Minibinder mutations against an Lpp-LpqN domain-containing protein

The target is an Lpp-LpqN domain-containing protein, possibly a single domain of it.

Target sequence: MPTEEQLAYDLLRRTDYGRVATSMRALPFLAVARHVVVEGRILLRMHRGFGYHQACVGSVVAYGADNLSTETARDGQWTVQFVGMCETFTPTTRDLELFGPTPHYVDGDLFDPVYLRIDPQLAKVHTLTRAGDGASRALTPVGGPARCYSVSPSPP

Starting binder sequence: SPLSSGGFTKKQEEKIEYNTAFLLELAQQELEEGKKMSDEEMKNTLEKYGGVRDEKILEEVVRRVKEKLAELAQ

This is the structural model for those sequences.
């Protein structure tokens, strides 16, 4: 039976991109990042030239991903959110292979990667289901609570 | 803006400094595992994962990393 934290990591691994929520001079910002998950840490790659990484480094941030935009059917939709301290770091060669090559351009400029790490303190999973949808399957723990989440496995 | 030492703009120098630290750390990790990165491997890493496309910047980063590695090997 997976914990909510284990489920959150499993769901995050199914996606390649997410959004960092951070604050700069009391204004909230969302920054898109490519992520990989390694040993209970979330590794991020983002474009250095927008400067969003400066608001992330040395701060507690939220990081979110979902499967909401990749399906026409809404069965088993989910979101995940992590909260933790964000720092710069240097990925290993193996970490870099998981990221894959950088994009060439963003907004017509050369993509200029910066690599960050989030050490999560908190992980949350939310599910969205529709009444009467029989396509979803829920994980039911053996001997656990009678109710479980109705989450379709896997995004497309 | 005025060129810095070595004929690079301030923006280019920032990119060089970031990628020098990035590649130096990676090269040291590889050395601890018994592998010495070649010049070619260093340039490929910078292009593929550092987004460095300018040949002059590639050469300068590799040069600085090799200097730093030589200093640390003493």
């Amino acid at each position: 039976m997976p914990t909510e934290e284990q489920l959150a990591y499993d769901l995050l691994r199914r996606t390649d991109y997410g959004r960092v929520a951070t604050s700069m001079r009391a204004l909230p910002f969302l920054a898109v990042a490519r992520h990989v998950v390694v040993e209970g840490r979330i590794l991020l790659r983002m474009h250095r030239g927008f400067g969003y990484h400066q608001a992330c480094v040395g701060s507690v941030v939220a990081y979110g991903a979902d499967n909401l935009s990749t399906e026409t059917a809404r069965d088993g939709q989910w979101t995940v959110q992590f909260v933790g301290m964000c720092e710069t770091f240097t990925p290993t060669t193996r970490d870099l292979e998981l990221f894959g090559p950088t994009p060439h351009y963003v907004d017509g400029d050369l993509f200029d990667p910066v690599y960050l790490r989030i050490d999560p303190q908190l992980a949350k999973v939310h599910t969205l289901t529709r009444a009467g949808d029989g396509a979803s399957r829920a994980l039911t723990p053996v001997g656990g609570p009678a109710r479980c989440y109705s989450v379709s496995p896997s995004p497309p | 803006s005025p060129l810095s030492s070595g004929g690079f703009t301030k923006k280019q120098e920032e990119k060089i400094e970031y990628n020098t630290a990035f590649l130096l750390e990676l090269a040291q990790q590889e050395l601890e595992e018994g592998k010495k990165m070649s010049d070619e491997e260093m340039k490929n890493t910078l292009e593929k994962y550092g987004g460095v496309r300018d040949e002059k910047i590639l050469e300068e980063v590799v040069r600085r990393v090799k200097e730093k590695l030589a200093e640390l090997a003493q």

Every structure here is a prediction, and each mutation's effect comes from comparing computed interfaces rather than from measurement.

1. The first template, meaning the best design so far, is the starting binder. This candidate carries Y18G in the binder's first helix, where the tyrosine rests against target R48 and V114 and hydrogen-bonds to the backbone of target Y115. The mutation is computed to be strongly unfavorable, and the template stays. The binder can no longer be placed reliably on the target. Glycine removes the whole side chain and favors helix formation poorly, so either could contribute.

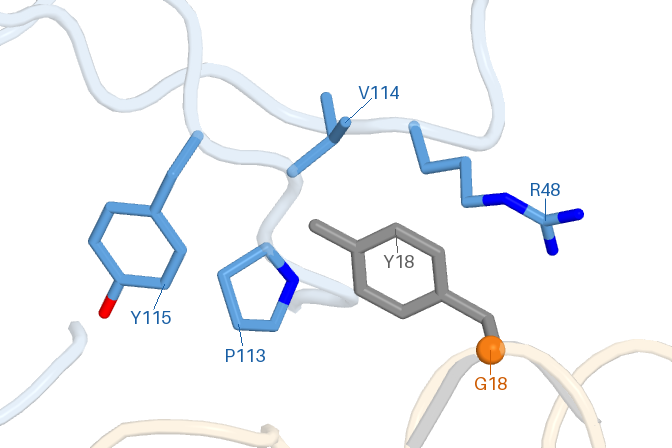
Y18G laid onto the template's pose near target R48, V114 and Y115, with the old side chain in gray, the new residue in orange and target residues in blue. Here and below, any dashes link polar atoms that lie close in one sampled model; the discussion ignores those that don't recur across predictions.

2. Y18A replaces the same tyrosine, which spans target R48, V114 and Y115, with alanine. This is computed to be strongly unfavorable too, so Y18 remains. Again no dependable binding arrangement emerges. Because alanine suits helices well, the likelier problem in both candidates is the loss of a side chain long enough to reach the target.

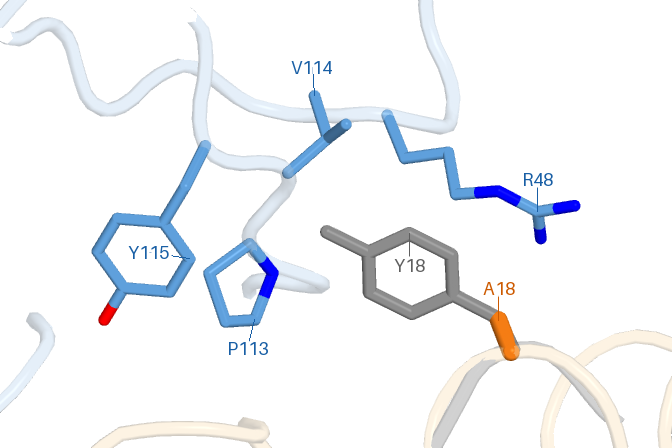
Y18A laid onto the template's pose beside target R48, V114 and Y115.

3. G50N adds a polar side chain in the binder's second helix, where the glycine only grazes target D112 and P113. The computed effect is neutral, and the template is kept. N50 lies lightly against target T102, P113 and Y115. Elsewhere, binder E25 gains a hydrogen bond to target T90, while binder R53 loses its packing against target L110. There appears to be room for asparagine, but it finds no firm partner.

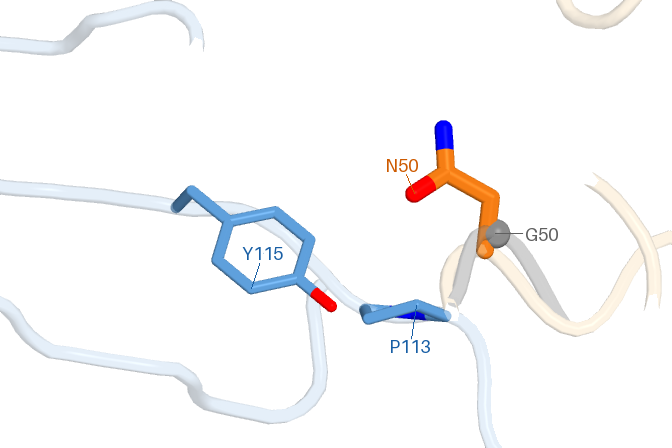
G50N with target P113 and Y115.

4. K15R exchanges one positive side chain for another in the first helix. The lysine makes only glancing contact with target R48 and D112. The candidate is computed to be about level with the template and is not carried forward. R15 forms a salt bridge with D112 but also sits near the positive R48, so attraction and repulsion may roughly cancel.

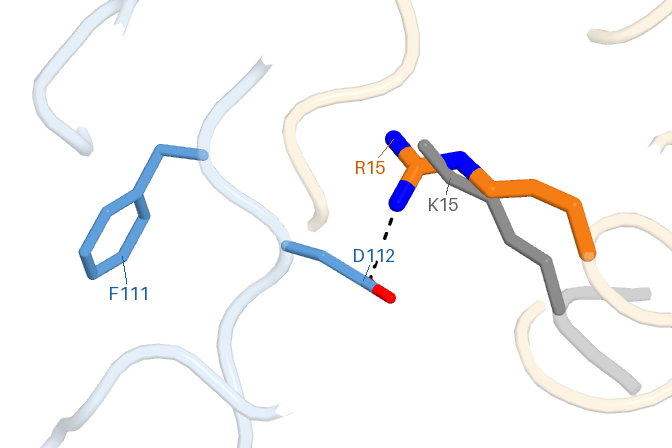
K15R alongside target F111 and D112.

5. Y49T alters the second helix, where the tyrosine lies against target L96 and G100 and uses its own backbone to hydrogen-bond to target Y115. A large unfavorable effect is computed, and Y49 stays. The prediction gives no trustworthy placement for the binder. Threonine is short and branched near the backbone, and probably cannot cover the surface that the flat ring covers.

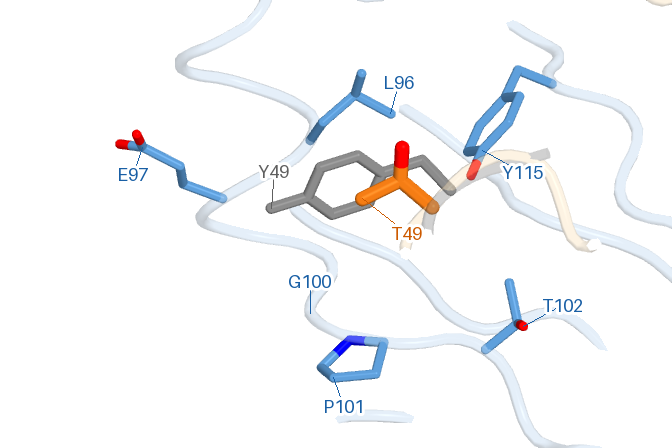
Y49T near target L96, G100 and Y115.

6. L26Y puts an aromatic ring in the first helix, in place of a leucine nestled against target T92 and L96. It is computed to be unfavorable, which leaves the template as it is. The complex is too uncertain to assign new contacts. Tyrosine may be too bulky for this spot, although no reliable structure shows a clash.

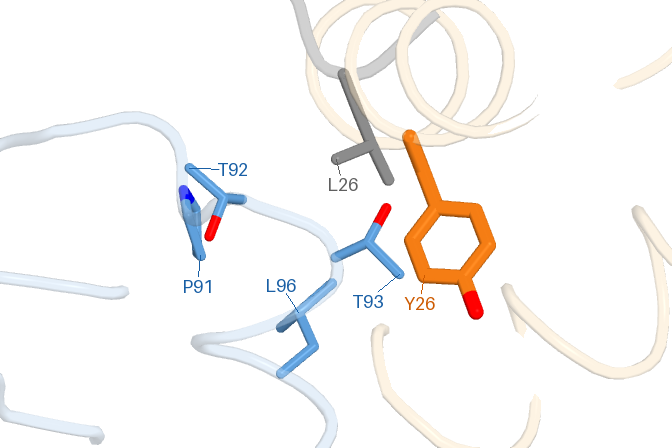
L26Y among target P91, T92, T93 and L96.

7. Y49D substitutes a small acid for the ring that meets target L96 and G100. The computed outcome is strongly unfavorable, and the mutation is dropped. The binder's position is again unresolved. Aspartate gives up the ring's broad surface, and its charge is probably a poor match for nonpolar L96 and the nearby acidic target E97.

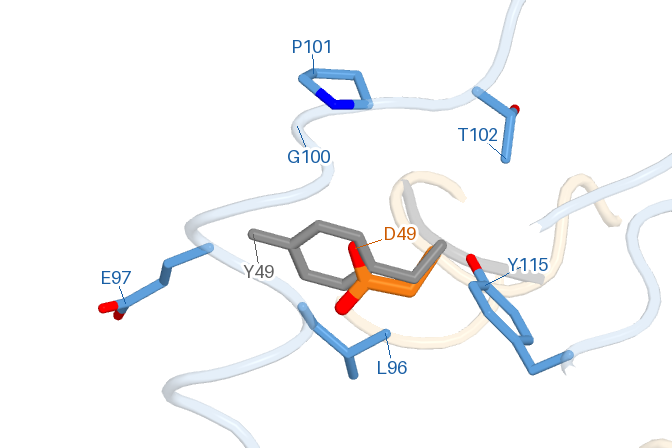
Y49D laid onto the template's pose near target L96, E97, G100 and Y115.

8. G50L places leucine at the second-helix glycine that skims target D112 and P113. This candidate is computed to be favorable and becomes the template. L50 brushes target T102, D112, P113 and Y115, and binder E25 gains a hydrogen bond to target T90. That bond also appears with the neutral G50N, so the contacts do not clearly explain the gain. Leucine may steady the helix better than glycine or asparagine does.

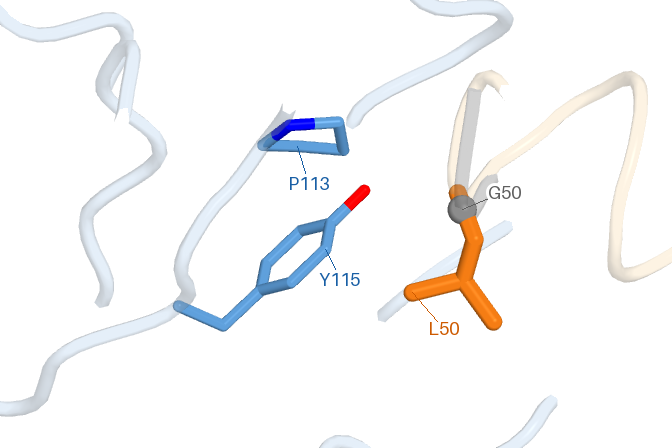
G50L with target P113 and Y115.

9. G51N, made on the G50L template, changes the binder loop just after the second helix. The glycine has only faint contact with target T102, F111 and P113. The effect is computed to be favorable, and the template now carries G50L+G51N. N51 hydrogen-bonds to the backbones of target H104 and F111 and also leans against H104. An asparagine amide can both donate and accept hydrogen bonds, which likely suits the available backbone groups of these target loop residues.

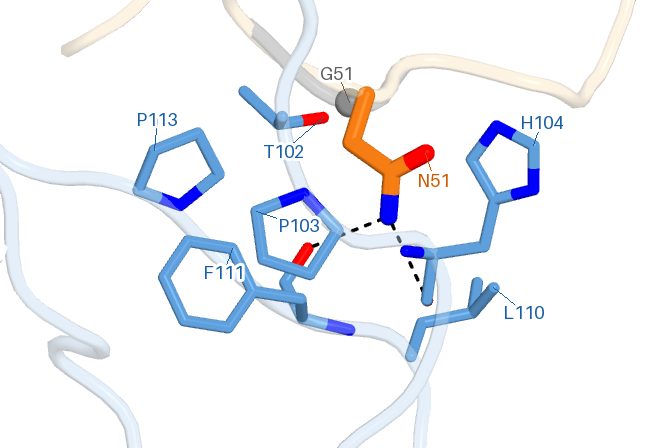
G51N amid target T102, H104, F111 and P113.

10. L50Q swaps the template's leucine, in light contact with target T102, P113 and Y115, for a polar residue. Essentially no change is computed, so L50 is retained. Q50 grazes the same residues and target F111. Binder Y18 gains packing and a hydrogen bond with target D112, while binder E25 loses its bond to target T90. Position 50 apparently need not be hydrophobic. Glutamine, like leucine, is comfortable in a helix, which fits a role in supporting the binder's own structure.

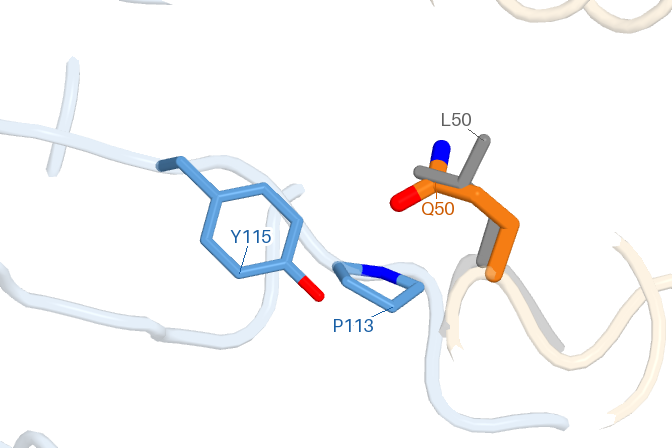
L50Q with target P113 and Y115.

11. L26V shortens the first-helix leucine, which in the current template sits against target T92. The mutation is computed to be neutral and is not adopted. V26 makes only slight contact with target T90, P91, T93 and L96, and binder Q29 now rests against T92, perhaps compensating. Taken with L26Y, this suggests that the site tolerates a smaller side chain more readily than a larger one.

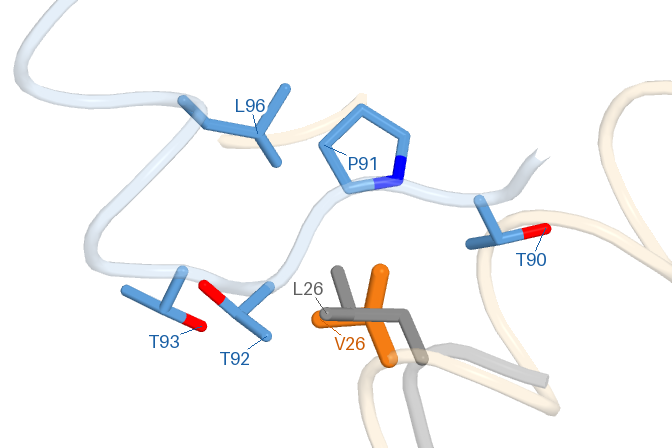
L26V facing target T90, P91, T92, T93 and L96.

12. Y49W enlarges the aromatic side chain that covers target L96 and G100, at the position whose backbone bonds to target Y115. The exchange is computed to be unfavorable, and tyrosine stays. W49 keeps all those interactions and extends to target E97, while binder R53 regains packing against target L110. The contacts alone do not account for the decline. The larger ring may fit less comfortably, though it costs less than threonine or aspartate does.

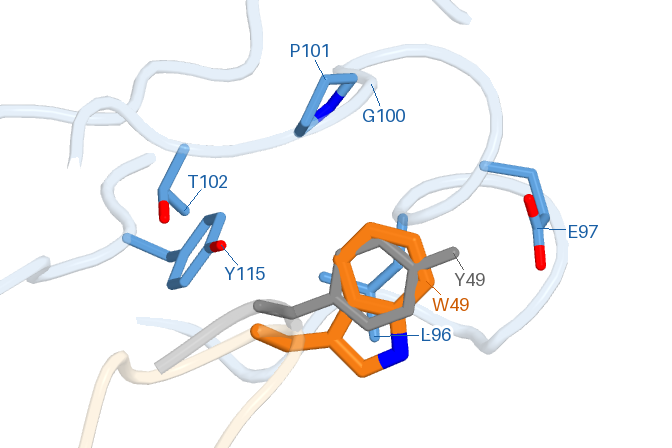
W49 replacing Y49 beside target L96, E97, G100 and Y115.

13. F22K introduces a charge in the first helix, where the phenylalanine is set against target T90, P91, L96 and Y115. This is computed to be strongly unfavorable, and the template holds. K22 retains only a marginal contact with T90. Binder Y49 picks up target E97 and P101, but binder N51 loses its packing against target H104. The largely nonpolar patch probably needs a broad hydrophobic partner, which a slender, charged lysine cannot supply.

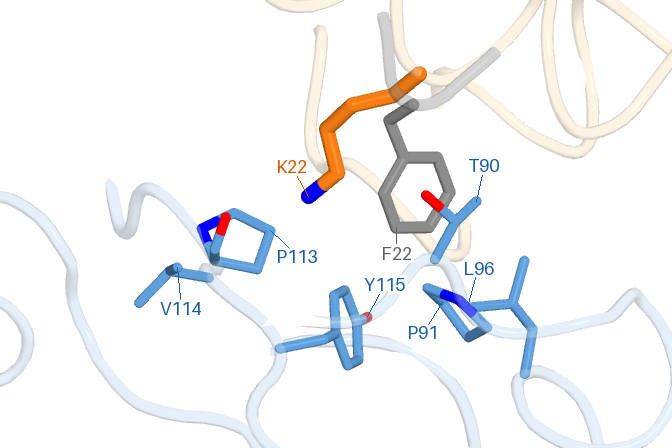
F22K near target T90, P91, L96 and Y115.

14. Y49V puts a small hydrophobic residue where the tyrosine lies over target L96 and G100. The computed effect is large and unfavorable, so the candidate is set aside. No credible binding mode is found. Valine resembles threonine in shape but lacks its hydroxyl, and their similar outcomes suggest that the missing ring matters more than polarity.

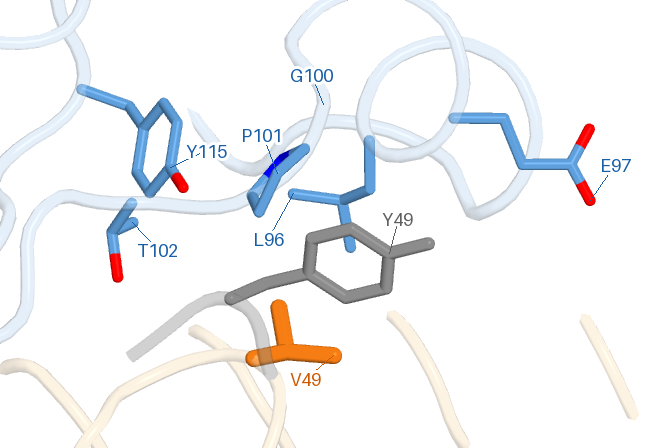
Y49V near target L96, G100 and Y115.

15. Y49L offers a longer aliphatic side chain in place of the tyrosine contacting target L96 and G100. It is computed to be strongly unfavorable, and Y49 is kept. The binder's placement is once more uncertain. Leucine is both hydrophobic and well suited to helices, so those properties seem insufficient. A flat ring probably matters because it can lie close to the backbone at G100, which has no side chain.

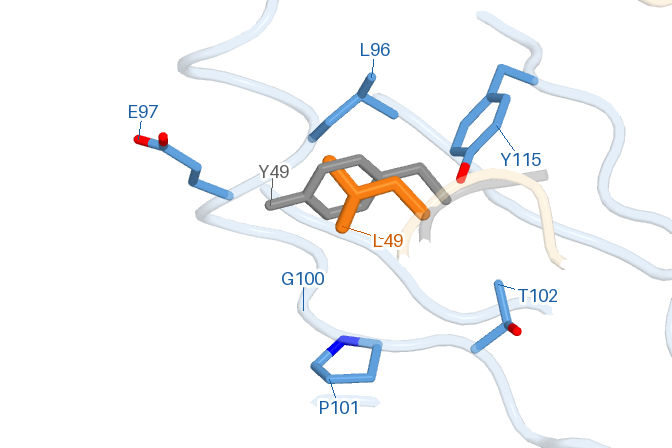
Y49L near target L96, G100 and Y115.

16. Y18R replaces the first-helix tyrosine, which in this template contacts target V114 and hydrogen-bonds to the backbone of target Y115. The mutation is computed to be favorable and joins the template. R18 gives up those interactions, forms a salt bridge with target D112 and lies against target R48 despite their shared positive charge. Arginine has the reach that glycine and alanine lack, and the salt bridge plausibly outweighs the repulsion. The neutral K15R has the same charged neighbors without the packing against R48, so placement seems to matter as well as charge.

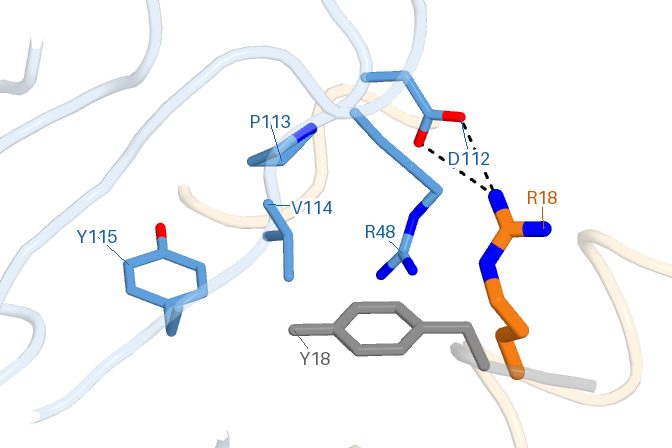
Y18R with target R48, D112, V114 and Y115.

The best design overall is Y18R+G50L+G51N. It is computed to be much more favorable than the starting binder, and its interface is predicted with confidence.

Final binder sequence: SPLSSGGFTKKQEEKIERNTAFLLELAQQELEEGKKMSDEEMKNTLEKYLNVRDEKILEEVVRRVKEKLAELAQ

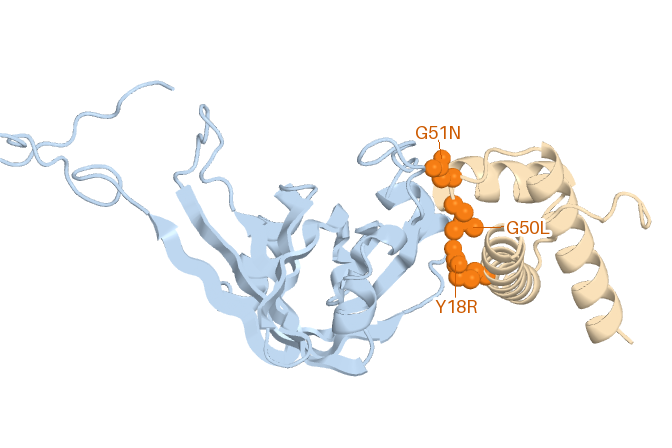
The whole final complex, with the target in pale blue, the binder in pale orange and the side chains that differ from the start as orange spheres.

The predictions favor an aromatic core of binder F22 and Y49 around target L96. F22 also covers target T90, P91 and Y115, while Y49 lies over target G100. Tyrosine is the best residue tried at position 49, where tryptophan is a step down and threonine, aspartate, valine and leucine all carry large penalties. Lysine at position 22 is likewise one to avoid.

Around that core, the predictions favor a long side chain at binder position 18, preferably arginine paired with target D112, and disfavor glycine or alanine. Asparagine at binder position 51 is favored for engaging the backbones of target H104 and F111. Binder position 50 does well with leucine or glutamine, and position 26 accepts leucine or valine but disfavors tyrosine. Arginine at binder position 15 brings no computed advantage.

The final model also has hydrogen bonds from binder E25 to target T90, binder E30 to target T93 and binder R53 to target H104, along with a backbone pairing between binder K48 and target T102. These binder positions are not varied here, so their preferences remain open. Overall, the predictions favor keeping the aromatic core intact and adding well-placed polar contacts at its edges.